# Substitutions in a minibinder against a cytoplasmic protein

The target is a cytoplasmic protein, or possibly one domain of it.

Target sequence: MEFDYSLDFKHIDFRSSPELYRVGKGEQGVLLVEPYKSEILPYWRFKTPEIAKESSEKIYELFLNYLEQDDFVGADMARKFLQMGYTRSRRYANHKSGRKYKANPQKAGSEEAEKQARKEVLPLEVDPVKAESAAIFKEKWTLAKTNEKYLQLMKKHRQMYEQAK

Starting binder: MKSFDHPLILEELYEKAVKDGVLSEKEKKLMLSMIEKAKKGDYSSFTKEELAVYDYAFDHKFGGR

Predicted complex (target, then binder):
């Protein structure tokens, strides 16, 4: 069953109403599903390999804690944040720092300076720091998505809530 | 639909970037255009310029952390 983007995400507490949660594909809904977004996002960081290690370890700890509480939605949200750590770090590894321009055109201070800043497009090159961060997140994401209790809870959730009947 | 282009997410990115003063007037218009398209369910019409501003706003909110 596909992730339901039509829900009123501002007013749903998915801990209280897990029946509304759909796993979907990839990291769908990772920035929409409360209260788990607010609980996990403060720890989601990927700027350096050291930060990515601390972030991925903390988020994986939250994943295991959600599983211990039989909180499938929380566990699946933590898994999605680990996946997003990989996908965003991998994206930024292929685009130096993730920026298209060498300078922020808005902070240039004049229209002529903004035009000049836009002309200085950063070259496409691999950023080895972000590539290392991506590998760190991929390791934890793989541990989460292959966890036996997570897979059992996911099967139960789909059977209870994601069947057409 | 991409997980990052829901109207709520676009609005969060826009508000943070505007509060921090990091968008030009053109970039504000591009993000507001994306928000209006997303509210109508029209995710197939995002331009390359709109997607570039979206990625910048996303990096501004999250990528420096």
């Amino acid at each position: 069953m596909e992730f339901d983007y039509s829900l009123d995400f501002k007013h749903i507490d998915f801990r209280s109403s897990p029946e509304l949660y759909r796993v979907g594909k990839g990291e769908q809904g990772v920035l929409l599903v409360e209260p788990y977004k607010s609980e996990i996002l403060p720890y989601w960081r990927f700027k350096t390999p050291e930060i990515a290690k601390e972030s991925s370890e903390k988020i994986y700890e939250l994943f295991l804690n959600y599983l211990e509480q039989d909180d499938f939605v929380g566990a699946d949200m933590a898994r999605k944040f680990l996946q997003m750590g990989y996908t965003r770090s991998r994206r930024y590894a292929n685009h130096k720092s993730g920026r298209k321009y060498k300078a922020n055109p808005q902070k240039a201070g004049s229209e002529e300076a903004e035009k000049q800043a836009r002309k200085e497009v950063l070259p496409l090159e691999v950023d080895p720091v972000k590539a290392e961060s991506a590998a760190i997140f991929k390791e934890k994401w793989t541990l989460a998505k292959t966890n036996e209790k997570y897979l059992q809870l996911m099967k139960k959730h789909r059977q209870m809530y994601e069947q057409a009947k | 639909m991409k997980s990052f282009d829901h109207p709520l997410i676009l609005e969060e990115l826009y508000e943070k970037a505007v509060k921090d003063g990091v968008l030009s007037e053109k970039e504000k218009k591009l993000m507001l255009s994306m928000i209006e398209k997303a509210k109508k369910g029209d995710y197939s019409s995002f331009t390359k310029e709109e997607l570039a501003v979206y990625d910048y706003a996303f990096d501004h909110k999250f990528g420096g952390r």

Every structure and effect on binding here is a computer prediction, not a measurement.

## D20E and R65M

The starting binder is the first reference, the design to beat. Its Asp20, in helix 1, has no steady partner, while loop residue Arg65 lies against target Arg45. What do D20E and R65M do?

Result: Predicted binding is weaker. The candidate cannot be placed reliably, so contacts offer no explanation.

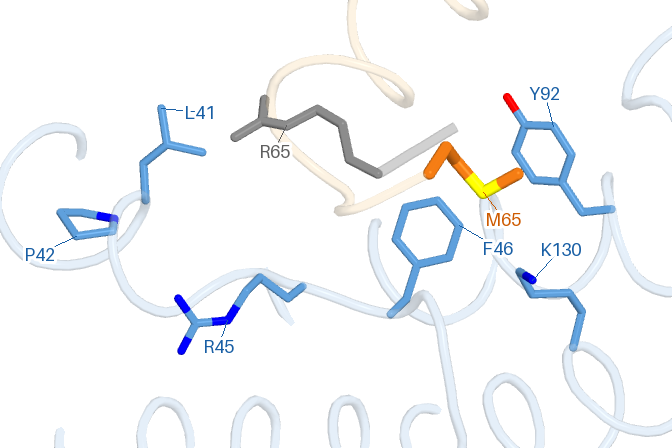
R65M near target Arg45 and Phe46, with the old side chain gray, the new one orange and target residues blue. These views use one predicted model apiece and draw its polar contacts as dashes; the discussion ignores those that don't recur across predictions.

## V22Y and G63Y

In the binder's loops, Val22 makes a backbone hydrogen bond with target Gln106, and Gly63 grazes target Phe46, Lys47 and Tyr92. How does tyrosine fare at both positions?

Result: This candidate is predicted to bind worse, and its placement is uncertain. Either bulky ring may be hard to accommodate.

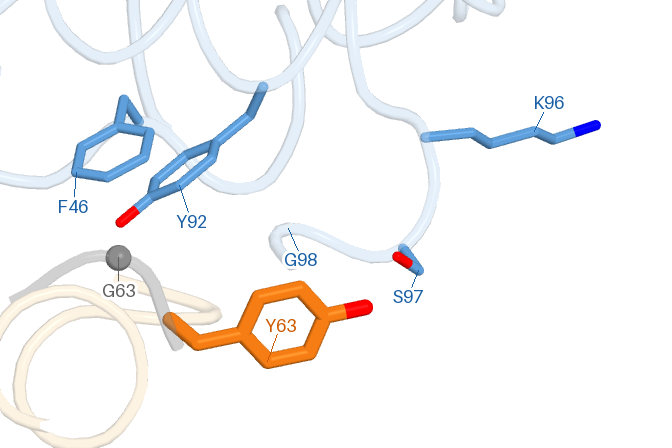
G63Y with target Phe46, Tyr92 and Lys96.

## I9Y and D59L

Binder Ile9, in helix 1, touches target Leu31 and Leu32; binder Asp59, in helix 3, meets target Tyr92. What follows from I9Y and D59L?

Result: Predicted binding is about the same, and the reference stays. The binder shifts, with Tyr9 retaining target Leu31 and Leu59 adding a backbone hydrogen bond to target Tyr92. Gains and losses may cancel.

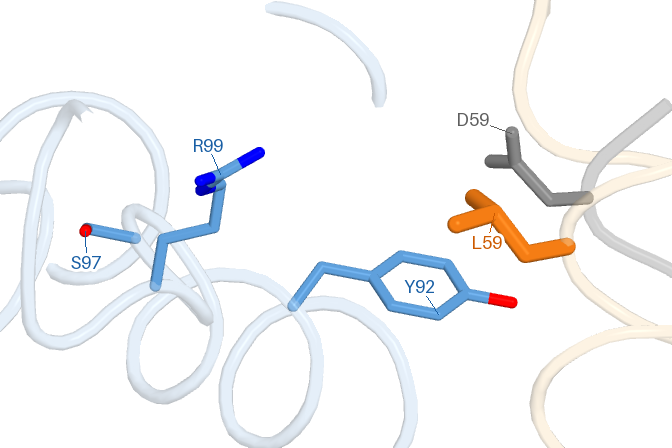
D59L with target Tyr92, Ser97 and Arg99.

## L23H and F62Y

The binder's loop residue Leu23 skims target Gln106, while its Phe62, in helix 3, rests on target Leu41 and Trp44. Do L23H and F62Y matter?

Result: Little changes in predicted binding, and neither is kept. His23 has no lasting contact. Tyr62 keeps the same partners, suggesting that either aromatic ring fits.

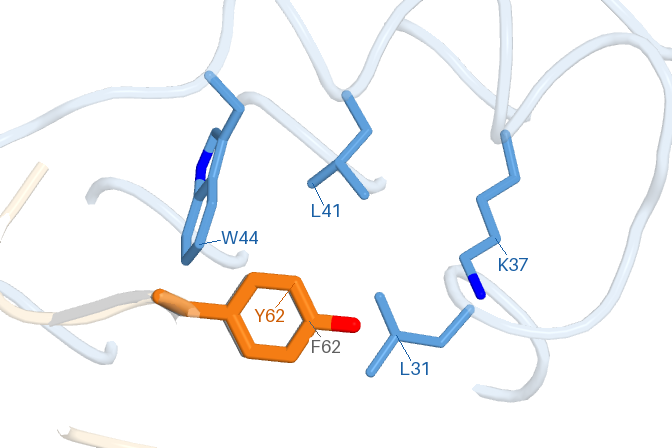
F62Y near target Leu41 and Trp44, with the old binder overlaid on the new pose.

## L23F and F58L

Binder Phe58, in helix 3, sits against target Leu31, Trp44 and Arg88. What if F58L accompanies L23F, at the loop position near target Gln106?

Result: The pair weakens predicted binding and leaves no dependable pose. Leucine may cover this partly hydrophobic patch less well than a ring, though L23F could also contribute.

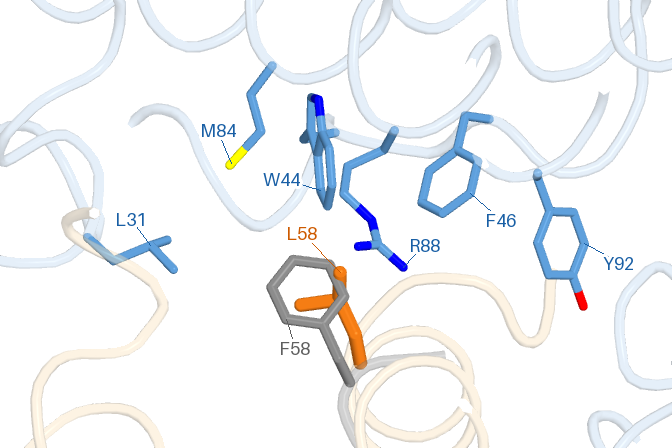
F58L with target Leu31, Trp44 and Arg88.

## D5P and D55E

The binder's loop residue Asp5 has no regular partner, whereas its Asp55, in helix 3, forms salt bridges with target Arg88 and Arg91. How do D5P and D55E compare?

Result: The candidate is predicted to bind better and becomes the reference. Glu55 keeps the bridges, and Pro5 stays free. The binder shifts, bringing Phe4 onto target Tyr5 and taking Ser3 off target Gln28. Glutamate's longer reach or a loop stiffened by proline could explain the gain.

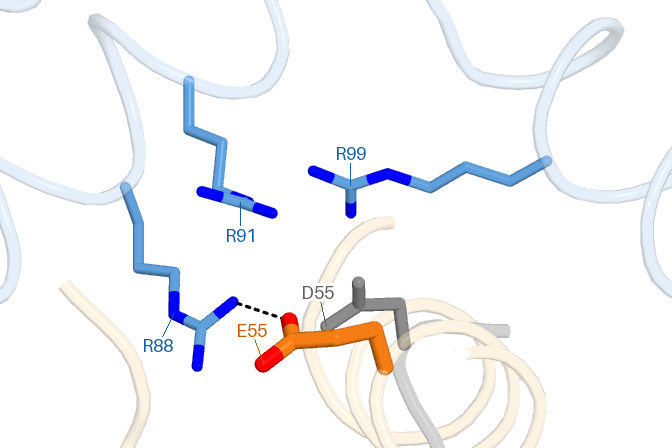
D55E with target Arg88, Arg91 and Arg99.

## Y56A and F62M

In binder helix 3, Tyr56 lacks a steady contact, and Phe62 now touches target Leu31, Leu41 and Trp44. What comes of Y56A and F62M?

Result: Weaker binding is predicted. Met62 keeps target Leu31 and Trp44 but loses Leu41, so a flexible chain may fill this site less well than a ring. An effect of Y56A remains possible.

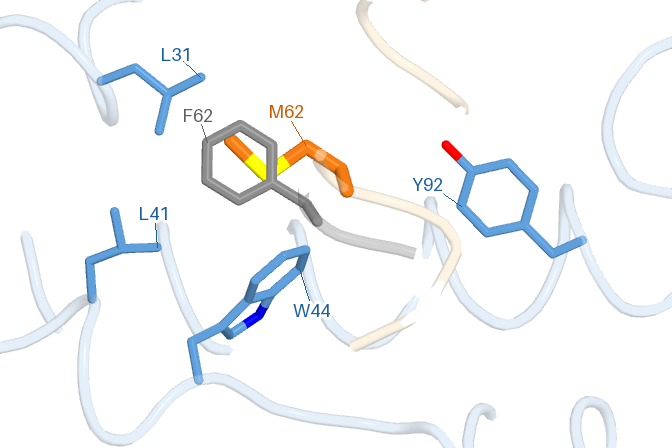
F62M with target Leu31, Leu41 and Trp44.

## M1T and E27I

Met1, in the binder's opening loop, leans on target Thr87; Glu27, in binder helix 2, has no settled partner. How do M1T and E27I perform?

Result: They are predicted to make binding worse. In a shifted pose, Thr1 only brushes the target's own Glu27, while binder Ile27 and Ala52 meet target Gln106 and Tyr101, respectively. These additions may not repay the loss of methionine's packing.

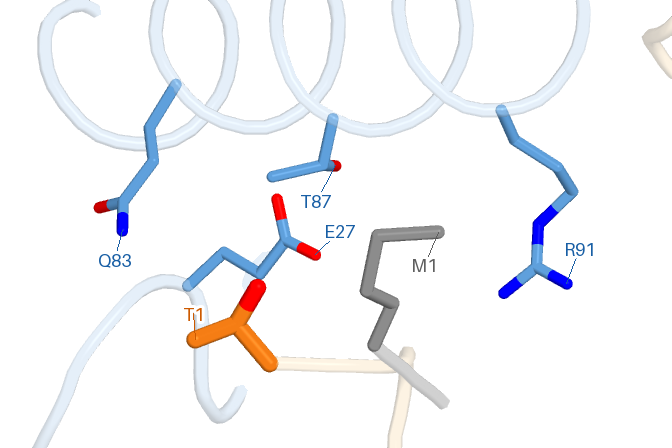
M1T with target Glu27 and Thr87.

## M1Y and E12L

Binder Glu12, in helix 1, forms a salt bridge with target Lys37. What happens when E12L joins M1Y, which replaces the methionine on target Thr87?

Result: Predicted binding weakens. Neither new residue holds a contact, and the binder moves, separating Phe62 from target Leu41. Losing the charge pair is a plausible cause, as is losing Met1.

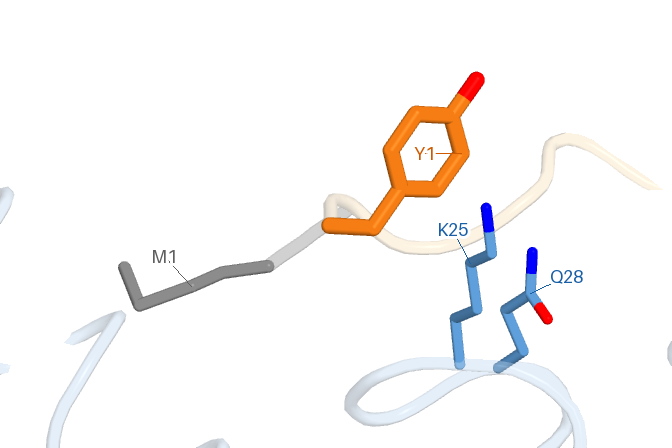
M1Y near target Lys25 and Gln28, with the old binder overlaid on the new pose.

## D59W and G63A

Binder Asp59 touches target Tyr92, and Gly63, just past helix 3, scarcely reaches target Phe46. What do D59W and G63A bring?

Result: Predicted binding is stronger, and both enter the reference. Trp59 spans target Tyr92, Ser97 and Gly98, and Ala63 also meets Tyr92. Elsewhere, binder Glu27 and Tyr56 engage target Arg99, and binder Leu8 reaches target Leu32. The broad ring and small methyl group probably improve packing, but their contributions cannot be separated.

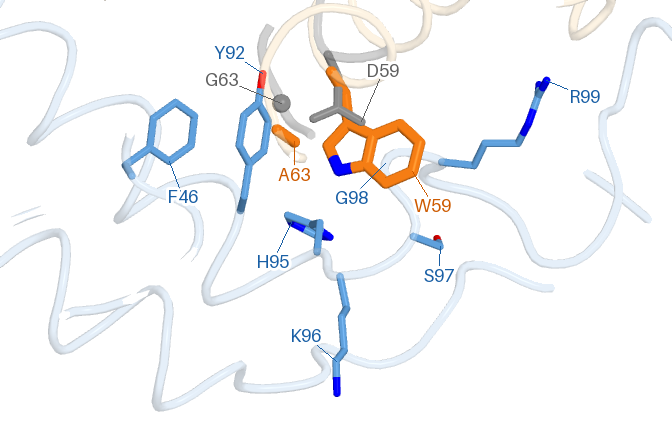
D59W and G63A with target Tyr92, Ser97 and Gly98.

## S24E and R65Q

Binder Arg65 now hydrogen bonds to the backbone of target Leu41 and Trp44, lies along Arg45, and pairs backbone to backbone with Phe46 and Lys47. Binder loop residue Ser24 has no stable contact. How do S24E and R65Q fare?

Result: The candidate is predicted to bind far worse. Glu24 remains unengaged, and Gln65 merely grazes target Arg45, Lys47 and Ile51. The lost hydrogen bonds are the likely cost.

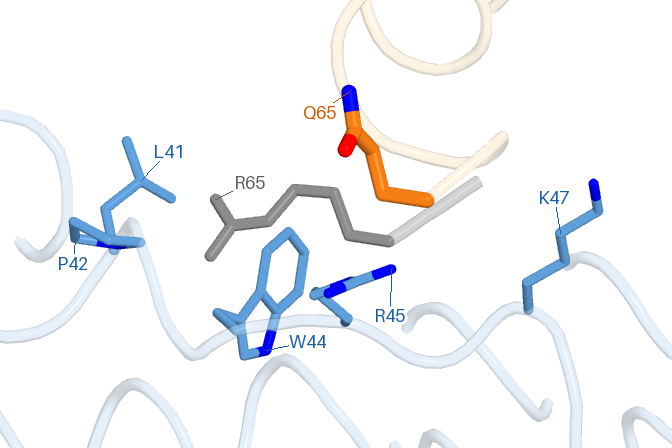
R65Q with target Leu41, Trp44 and Arg45.

## W59N and R65Y

Binder Trp59 covers target Tyr92, Ser97 and Gly98, while binder Arg65 grips the target backbone around Trp44. What is the effect of W59N and R65Y?

Result: Much weaker binding is predicted. Asn59 retains only target Tyr92, and Tyr65 rests on target Phe46 and Lys47 without arginine's hydrogen bonds. Both losses probably matter.

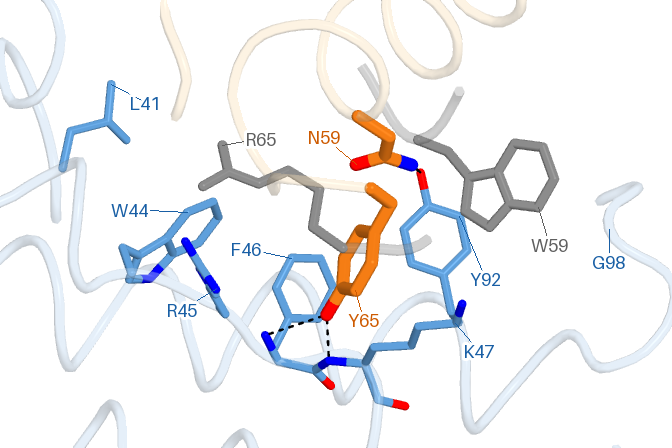
R65Y and W59N with target Phe46, Lys47 and Tyr92.

## E55I and R65I

Binder Glu55 pairs with target Arg88 and Arg91, and binder Arg65 bonds to the target backbone. What if both become isoleucine?

Result: Predicted binding is far weaker, with no trustworthy placement. A hydrocarbon side chain makes neither salt bridges nor hydrogen bonds, which may explain the drop.

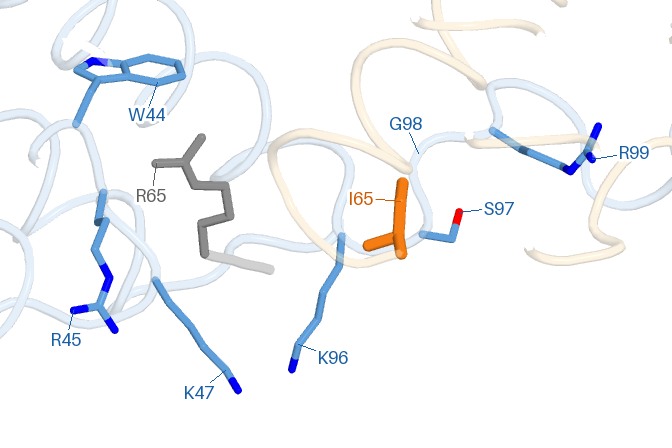
R65I near target Trp44, Arg45 and Lys47, with the candidate overlaid on the earlier design's pose.

## E55A and F58L

Along binder helix 3, Glu55 bridges target Arg88 and Arg91, and Phe58 contacts target Leu31 and Arg88. How do the smaller alanine and leucine compare?

Result: This pair is predicted to bind worse. Ala55 loses the bridges, and Leu58 hardly reaches target Arg88 and Tyr92. Both charge and ring size may count, although neither is tested alone.

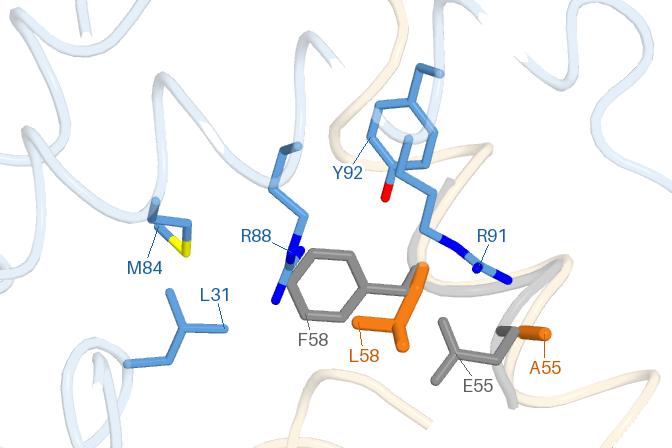
F58L and E55A with target Leu31, Arg88 and Arg91.

## F4P and V22T

In the binder's loops, Phe4 lies on target Tyr5 and Val22 brushes target Arg99. What do F4P and V22T change?

Result: The substitutions weaken predicted binding, and neither new residue keeps a partner. As the binder shifts, its His6 loses target Tyr5 and Phe9, and its Trp59 trades target Ser97 for Phe46 and Lys130. Phe4 may help position the opening loop.

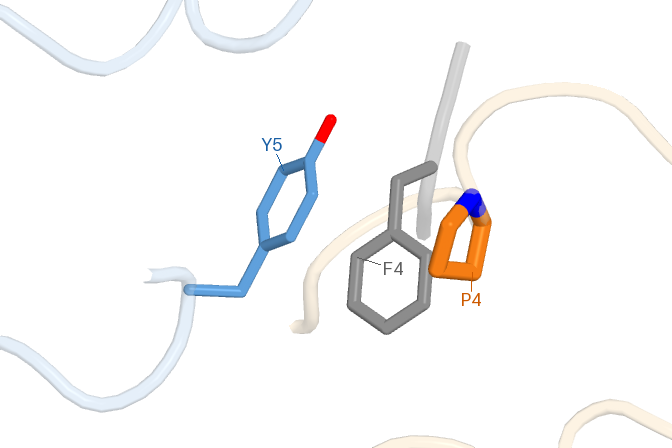
F4P with target Tyr5.

## Y56K and A63G

Binder Tyr56 rests against target Arg99, and binder Ala63 against target Tyr92. Where do Y56K and A63G lead?

Result: Binding is predicted to be worse. Lys56 finds no partner, and Gly63 only skims target Phe46. The pose shifts, costing binder contacts with target Ser97, Gly98 and Arg99. Lysine's positive charge near that arginine, or the missing methyl group, could be responsible.

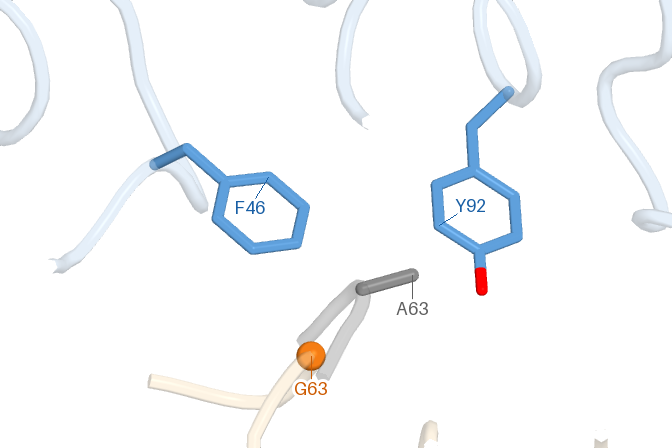
A63G with target Phe46 and Tyr92.

## K2S and F62Y

Lys2, in the binder's opening loop, has no consistent contact, while binder Phe62 touches target Leu31 and Trp44. What happens with K2S and F62Y?

Result: The candidate is predicted to bind better, and both substitutions are kept. Ser2 hydrogen bonds to target Glu27, and Tyr62 sits on target Leu41 and Trp44, although binder His6 and Tyr56 lose target Tyr5 and Arg99, respectively. Since the earlier pairing with F62Y changed little, Ser2 may be the contributor, but no candidate isolates it.

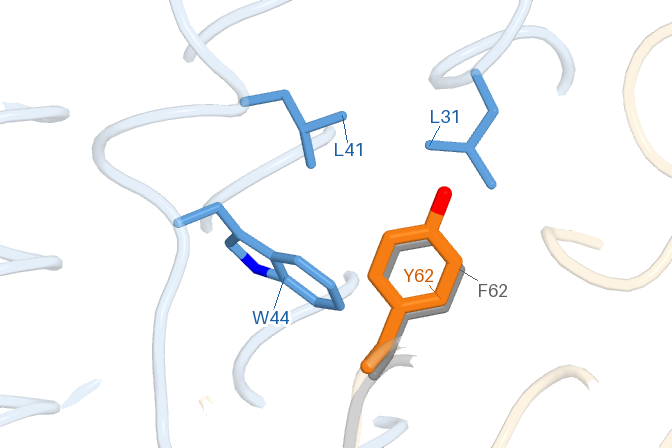
F62Y with target Leu31, Leu41 and Trp44.

## What this target wants from a binder

The best design carries K2S, D5P, D55E, D59W, F62Y and G63A. It is predicted to bind far better than the start, with a confidently modelled interface.

Final binder: MSSFPHPLILEELYEKAVKDGVLSEKEKKLMLSMIEKAKKGDYSSFTKEELAVYEYAFWHKYAGR

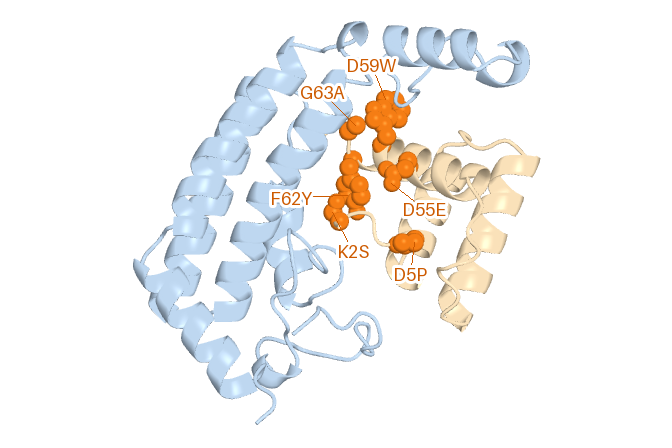
The final complex, with the target pale blue, the binder pale orange and side chains that differ from the start as orange spheres.

The predictions favor an aromatic face on binder helix 3: Phe58 against target Leu31 and Arg88, Trp59 over target Tyr92 and Ser97, and tyrosine or phenylalanine at 62 against target Leu41 and Trp44. Just beyond, they favor a small Ala63 and an Arg65 that hydrogen bonds to the target backbone.

Acidic side chains suit the target's positive charges, with binder Glu55 facing target Arg88 and Arg91, and binder Glu12 facing target Lys37. Near the binder's start, Ser2 offers a hydrogen bond to target Glu27, Phe4 a ring for target Tyr5, and Leu8 and Ile9 hydrophobic packing around target Leu32.

The predictions disfavor replacing Arg65, removing the acids at 12 or 55, giving up the rings at 4, 58, 59 or 62, and placing tyrosine at 63. Because the substitutions come in pairs, each preference for a single position remains an inference.